The starting design is a 120-residue nanobody modelled against the flagellar assembly factor FliW from Nitrospinota. It sits on the target mainly through CDR3, with some support from CDR2 and the framework. The structures here are all computed, and every effect on binding is a prediction drawn from them, not a measurement.

Target sequence: MRVDTSRFGTLEISEKEIIRFPEGLYGFEKETEFTLLPFNPNVESPMEWMQSLKSSHLAFVITDPFLYLPDYKLKLSEEDKKIVELSSEDHFLTRAIVTIPENYAEMTANLIAPLIINKEKAIAKQFVLTNMDYDTRHYLLPEEMRNAPASVH

Starting nanobody: QVQLQESGGGLVQAGGSLRLSCAASGSTSSIYAMGWYRQAPGKEREFVAGIDNDGSTAYADSVKGRFTISRDNDTVYLQMNSLKPEDTAVYYCAATSNRGATGIGEADYWGQGTQVTVSS

Structure prediction before any mutation:
Amino acid sequence: MRVDTSRFGTLEISEKEIIRFPEGLYGFEKETEFTLLPFNPNVESPMEWMQSLKSSHLAFVITDPFLYLPDYKLKLSEEDKKIVELSSEDHFLTRAIVTIPENYAEMTANLIAPLIINKEKAIAKQFVLTNMDYDTRHYLLPEEMRNAPASVH
Amino acid sequence: QVQLQESGGGLVQAGGSLRLSCAASGSTSSIYAMGWYRQAPGKEREFVAGIDNDGSTAYADSVKGRFTISRDNDTVYLQMNSLKPEDTAVYYCAATSNRGATGIGEADYWGQGTQVTVSS
């Protein structure tokens, strides 16, 4: 299918590239279909764009929080697993929505409400984790990298 | 802290035009993108148009070709042509500092709104 986007031009999307969020995202409950795009097509990056297929103007930056925070903890209820139709043979992806301020070193991710994507069935949901002390704007880079002195040479 | 002030709303006949303005004041250097949402009675607030610091624009499908967003420093304009009764809504100016979303995404700041009424 062909999809116009405001930032990425016209995309050619196959059915297998569609990720379905039956309940949308928090604050965007009617946005139920997305596709993933490279953050930069010329440079490998842990960041991806998640482009809405229903709203040509809407995309979010996402990343795998485990790449930045190896100790990140994720607990899903059995009810939550049924929502994304996880069987014993299915694999899932974990993603978090990223906020990128003017100083990129201060980028944050929403760790309290990760995205869980069933890799085989392309069904996903944004979950609010319980019993975890995470934040909607958790820094991805350690403090020393955020406070590095200005480059001199 | 950023304050947003809308102006230019009013009553217009179908097929007519209006130009909305939104002036940002306060800590405006942190603003990455500005734009417009609208909300009709009994409906959810919906995105209309946005413009970022690079001059990139985005439009809702329902307004493409009829509405044009532009920016002059800290003031954003929405030129609304070929207005239809379904364009009747309160129009809200919005702004964000988040460079990791398009279409203003999660707006950090909101104006109080200006009424646009399109009569048939």

Residues are numbered sequentially along each chain, not by an antibody scheme. In CDR3, Asn98 and Arg99 lie against the target loop that runs from Thr99 to Glu102. The binder's Gly100 and Thr102 form backbone hydrogen bonds with a target strand, at Val61 and Ala59 respectively. Outside CDR3, the binder's Phe47 and Ala58 both rest against the target's His57.

The first step puts aspartate in place of the binder's Asn98, and the variant comes out behind the starting design in the prediction. Asn98 packs against the target's Thr99 and hydrogen-bonds to the backbone of Ile100. With aspartate, the nanobody has no reliable modelled placement, so there are no new contacts to compare. The two side chains are almost the same shape, but aspartate is charged and lacks the amide's hydrogen-bond donor. If that donor serves a backbone carbonyl on the target, a carboxylate would be a poor substitute.

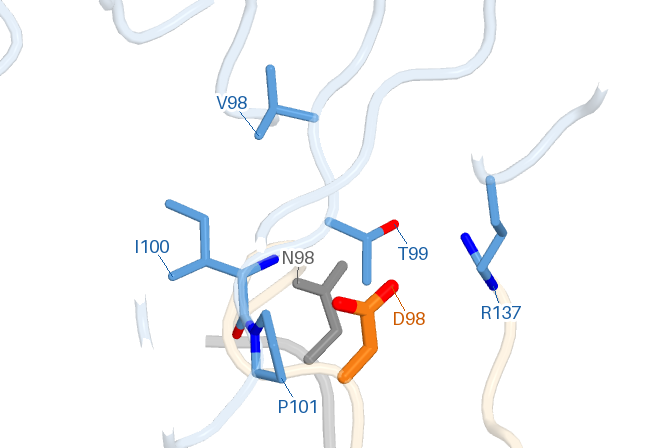
Aspartate (orange) in place of Asn98 (gray), laid onto the earlier design's pose, with target residues including Thr99, Ile100 and Arg137 in blue. Throughout, dashed lines are the polar contacts of just the one model drawn; a bond that most other predictions lack is treated as absent in the text.

Aspartate in place of Thr102, also in CDR3, is predicted to be deleterious. The threonine packs against the target's Arg7, Trp49 and Ala59, hydrogen-bonds to the backbone at His57 and Ala59, and pairs its own backbone with Ala59. The variant does not settle into a dependable pose. Threonine offers a hydroxyl that can donate a hydrogen bond and a methyl group for packing, and aspartate has neither. A possible attraction to Arg7 apparently does not make up for them.

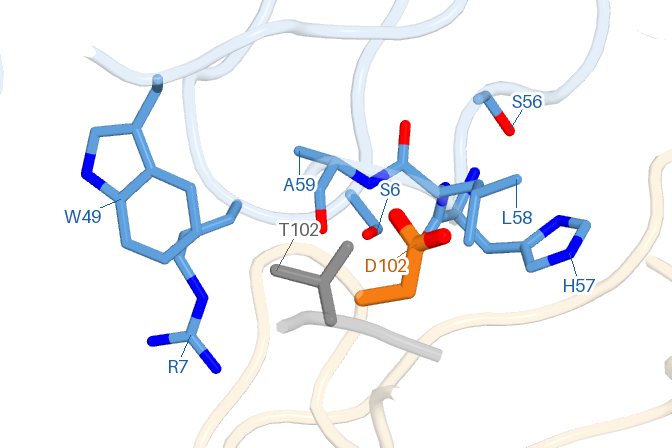
Aspartate in place of Thr102, laid onto the earlier design's pose, near the target's Arg7, Trp49, His57 and Ala59.

The next step tries serine in place of Gly100 in CDR3, and it falls behind in the prediction. The glycine makes a backbone-to-backbone hydrogen bond with the target's Val61, whereas the serine variant's position on the target is uncertain. Serine has the same backbone groups, so the difficulty probably lies in space or conformation. Glycine can approach a strand very closely and adopt backbone angles that other residues find costly.

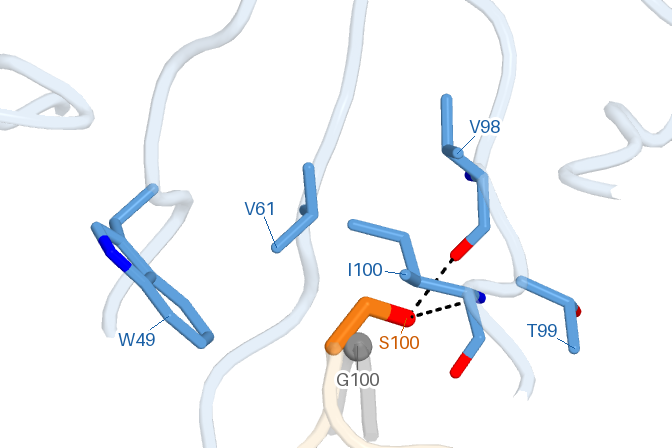
Serine in place of Gly100, with the target's Trp49, Val61, Val98, Thr99 and Ile100.

With asparagine in place of Arg99 in CDR3, the design comes out behind in the prediction. Arg99 pairs its backbone with the target's Ile100 and lies along Ile100, Pro101 and Glu102. No trustworthy arrangement emerges for the variant. Asparagine could in principle keep the backbone bond, but it is too short to cover the same stretch of loop. It also removes a positive charge near the target's Glu102, although the starting model shows packing there and no salt bridge.

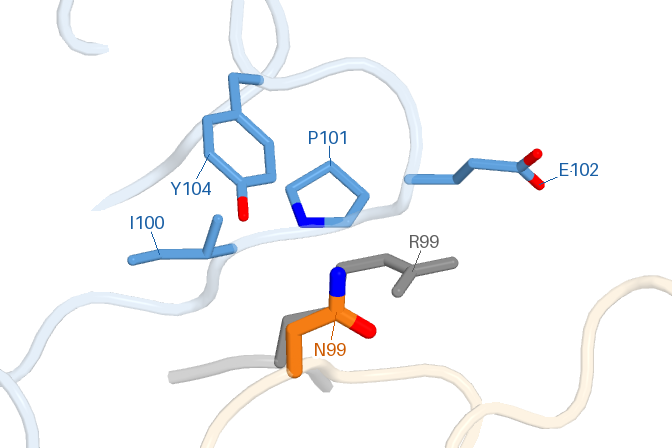
Asparagine in place of Arg99, laid onto the earlier design's pose, beside the target's Ile100, Pro101, Glu102 and Tyr104.

In CDR2, aspartate in place of Ala58 is predicted to be deleterious. The alanine's methyl group rests on the target's His57, and with aspartate the modelled complex loses its well-defined arrangement. A likely reading is that this contact suits a small, nonpolar side chain. A carboxylate needs more room and is costly to shield from water.

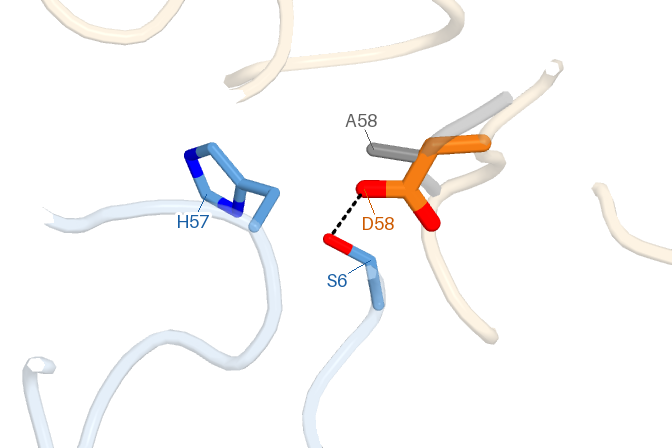
Aspartate in place of Ala58, with the target's Ser6 and His57.

Back in CDR3, serine in place of Gly103 trails the working design in the prediction. The glycine only grazes the target's His57, yet the serine variant cannot be placed with any assurance. So light a contact does not explain the result. Gly103 directly follows Thr102, however, and may let the loop bend in the way that presents the threonine to the target.

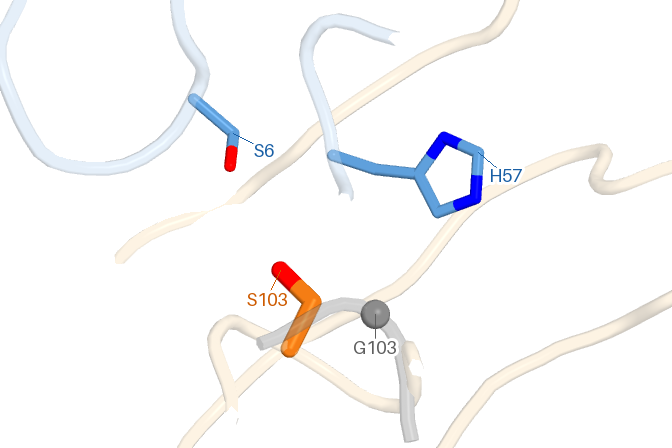
Serine in place of Gly103, near the target's Ser6 and His57.

Leucine in place of the binder's Asn98 comes out behind in the prediction. Where asparagine packs on the target's Thr99 and bonds to the Ile100 backbone, leucine leaves the pose unresolved. Leucine is uncharged, so the earlier aspartate result is unlikely to be a matter of charge alone. Both replacements lack a side-chain hydrogen-bond donor, which suggests that the amide is what this position needs.

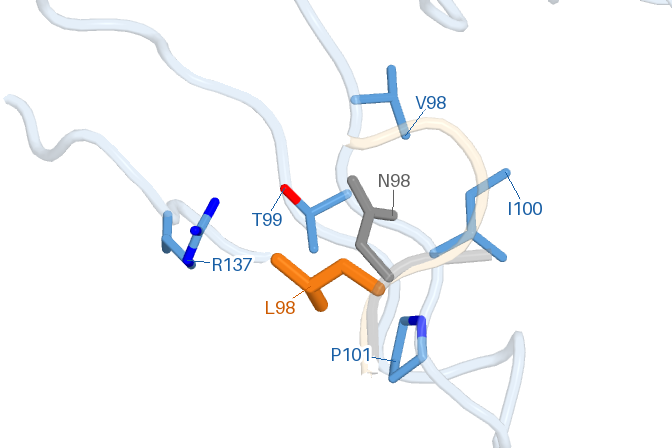
Leucine in place of Asn98, laid onto the earlier design's pose, with the target's Val98, Thr99, Ile100, Pro101 and Arg137.

The following step puts glutamate in place of Ser29 in CDR1, an edit predicted to be neutral. Serine makes only glancing contact with the target's Glu102, and glutamate does the same. Two acidic side chains might be expected to repel, but at the rim of the interface they can probably stay apart and hydrated. The edit is not kept.

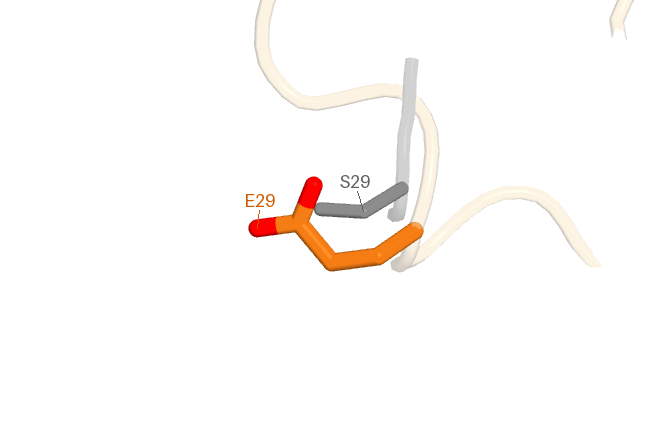
Glutamate in place of Ser29, with no target residue close enough to be drawn.

Serine in place of Thr57 in CDR2 draws level with the working design in the prediction. Either residue just brushes the target's Ser6, so the lost methyl group seems to contribute little. Elsewhere, the binder's Arg99 gains packing against the target's Tyr104, without an evident benefit overall. Thr57 stays.

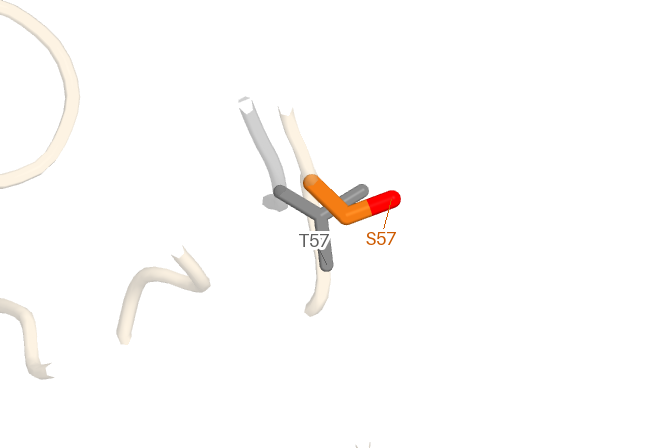
Serine in place of Thr57, with no target residue near enough to appear.

Threonine in place of Arg99 is predicted to be deleterious. Arginine's backbone bond and its packing along the target's Ile100, Pro101 and Glu102 give way to an ill-defined pose. Threonine and asparagine differ in shape, but both are short and uncharged. Together they suggest that this position depends on arginine's reach, its charge or both, and they cannot separate the two.

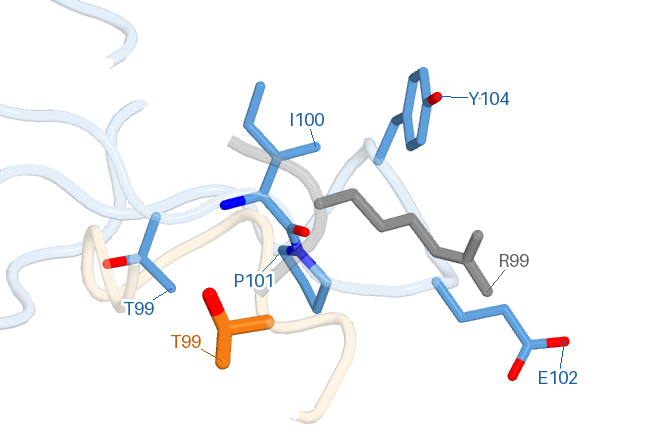
Threonine in place of Arg99, laid onto the earlier design's pose, along the target's Thr99, Ile100, Pro101, Glu102 and Tyr104.

For arginine in place of Tyr59 in CDR2, the prediction is essentially unchanged. The tyrosine lightly touches the target's Ser56, and the arginine has no lasting contact with the target. Exchanging an aromatic ring for a flexible, charged chain with so little effect suggests that this side chain contributes little to the interface. The working design is still the starting sequence.

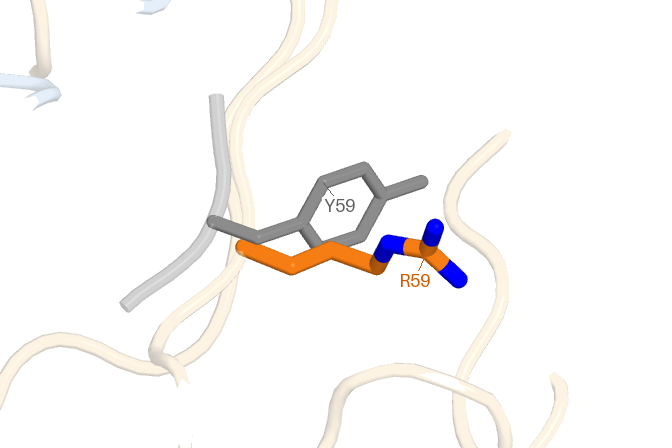
Arginine in place of Tyr59, with no target residue within drawing range.

Tyrosine in place of Gly100 comes out behind in the prediction. The glycine's backbone bond to the target's Val61 belongs to a well-defined complex, and the tyrosine variant yields none. The target's Trp49, Val98 and Ile100 are nearby and might look like partners for an aromatic ring. Since even serine is disfavored here, the simpler inference is that the loop's approach to the strand tolerates a side chain poorly.

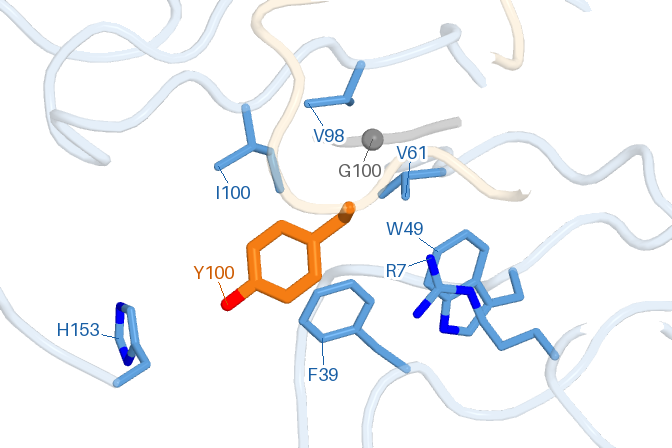
Tyrosine in place of Gly100, among target residues including Phe39, Trp49, Val61, Val98 and Ile100.

In CDR1, tryptophan in place of Tyr32 is predicted to be beneficial. The tyrosine has a marginal contact with the target's Arg7, while the tryptophan keeps no consistent contact with the target at all. The contacts therefore do not explain the gain. The larger ring might support the nanobody's own loops, but that is conjecture. Trp32 is carried into the working design.

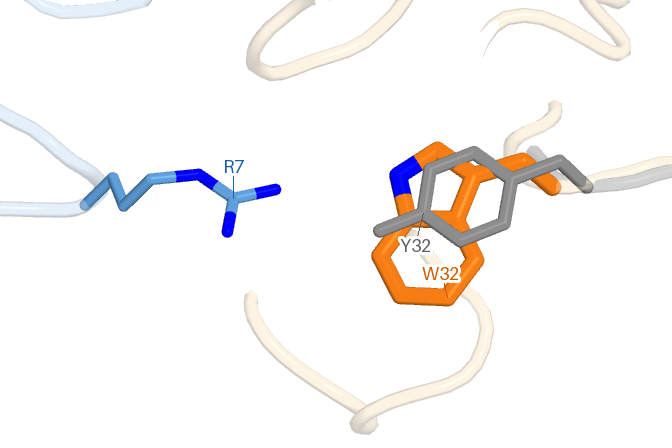
Tryptophan in place of Tyr32, with the target's Arg7.

On that background, asparagine in place of Ser56 in the binder's CDR2 comes out ahead in the prediction. The serine has no persistent contact with the target, and the asparagine just reaches the target's Arg7. A slightly longer polar side chain is a reasonable neighbor for arginine, but no hydrogen bond appears, and so faint a touch is at best a partial explanation. The working design now carries Trp32 and Asn56.

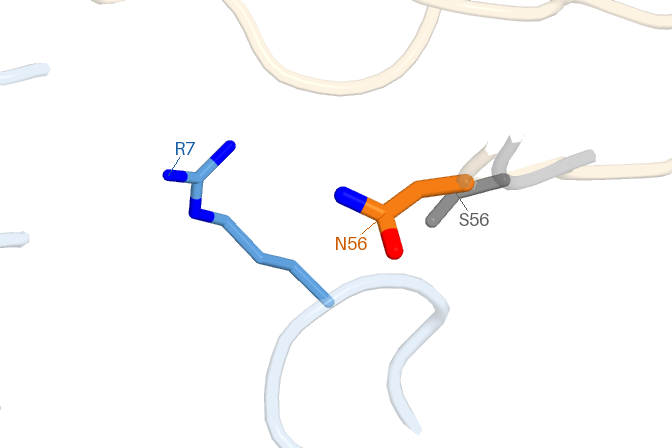
Asparagine in place of the binder's Ser56, with the target's Arg7.

Valine in place of Ala101 in CDR3 is predicted to be beneficial relative to that design. The alanine only skims the target's Arg7, whereas the valine packs against Phe60, in the strand between Ala59 and Val61. On either side of the edit, the backbone bonds from the binder's Gly100 to Val61 and from Thr102 to Ala59 return, having been present at the start but absent from the preceding design's model. Thr102 gives up its packing on Ala59. Valine is hydrophobic and favors an extended backbone, so it plausibly both covers the aromatic ring and steadies the pairing with the strand. The edit is kept.

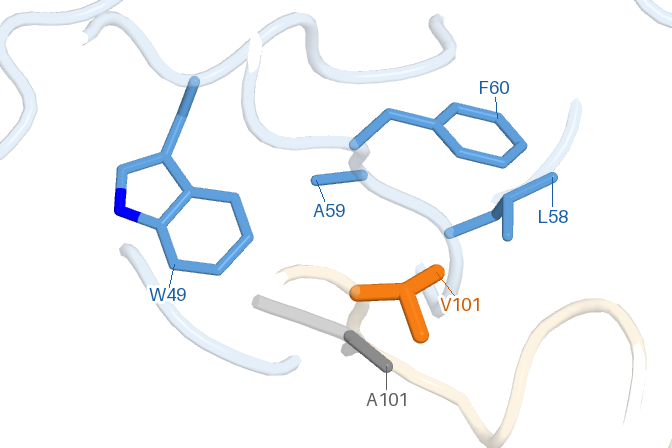
Valine in place of Ala101, with the target's Trp49, Leu58, Ala59 and Phe60.

The best design overall combines Trp32, Asn56 and Val101, and it comes out far ahead of the starting design in the prediction.

Final nanobody: QVQLQESGGGLVQAGGSLRLSCAASGSTSSIWAMGWYRQAPGKEREFVAGIDNDGNTAYADSVKGRFTISRDNDTVYLQMNSLKPEDTAVYYCAATSNRGVTGIGEADYWGQGTQVTVSS

Its interface is modelled with confidence. The CDR3 core remains in place, with Arg99 now packing on the target's Ile100, Glu102 and Tyr104, and Gly103 pairing its backbone with the target's His57. Further along CDR3, Glu106 packs on the target's Phe28 and Asp108 forms a salt bridge with Arg137. In the framework, Glu44 forms a salt bridge with the target's Lys30, while Asp61 and Lys64 hydrogen-bond to the target's Ser56. These outer positions were never edited, so their individual contributions are untested.

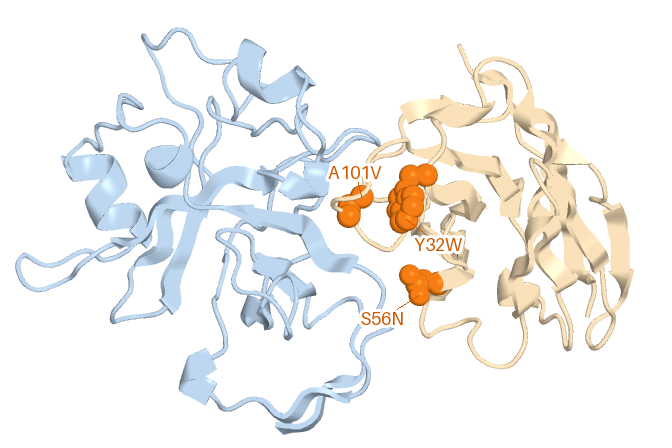
The whole final complex, with the target in pale blue, the binder in pale orange and the side chains that differ from the start as orange spheres.

For this target, the predictions favor a CDR3 that pairs its backbone with the stretch from His57 to Val61 and also lies against the loop around Ile100. On the binder, that means an amide at position 98, a long basic side chain at 99, glycine at 100 and 103, a compact hydrophobic residue at 101 facing the target's Phe60, and threonine at 102 for both packing and hydrogen bonding. Beside the target's His57, the predictions favor keeping the binder's small Ala58 over an acidic replacement. They also favor tryptophan at 32 and asparagine at 56, for reasons the contacts leave unclear, while positions 29, 57 and 59 tolerate the substitutions tried. The changes they disfavor are aspartate at 58, 98 or 102, leucine at 98, a short uncharged residue at 99, and the addition of even a small side chain at Gly100 or Gly103.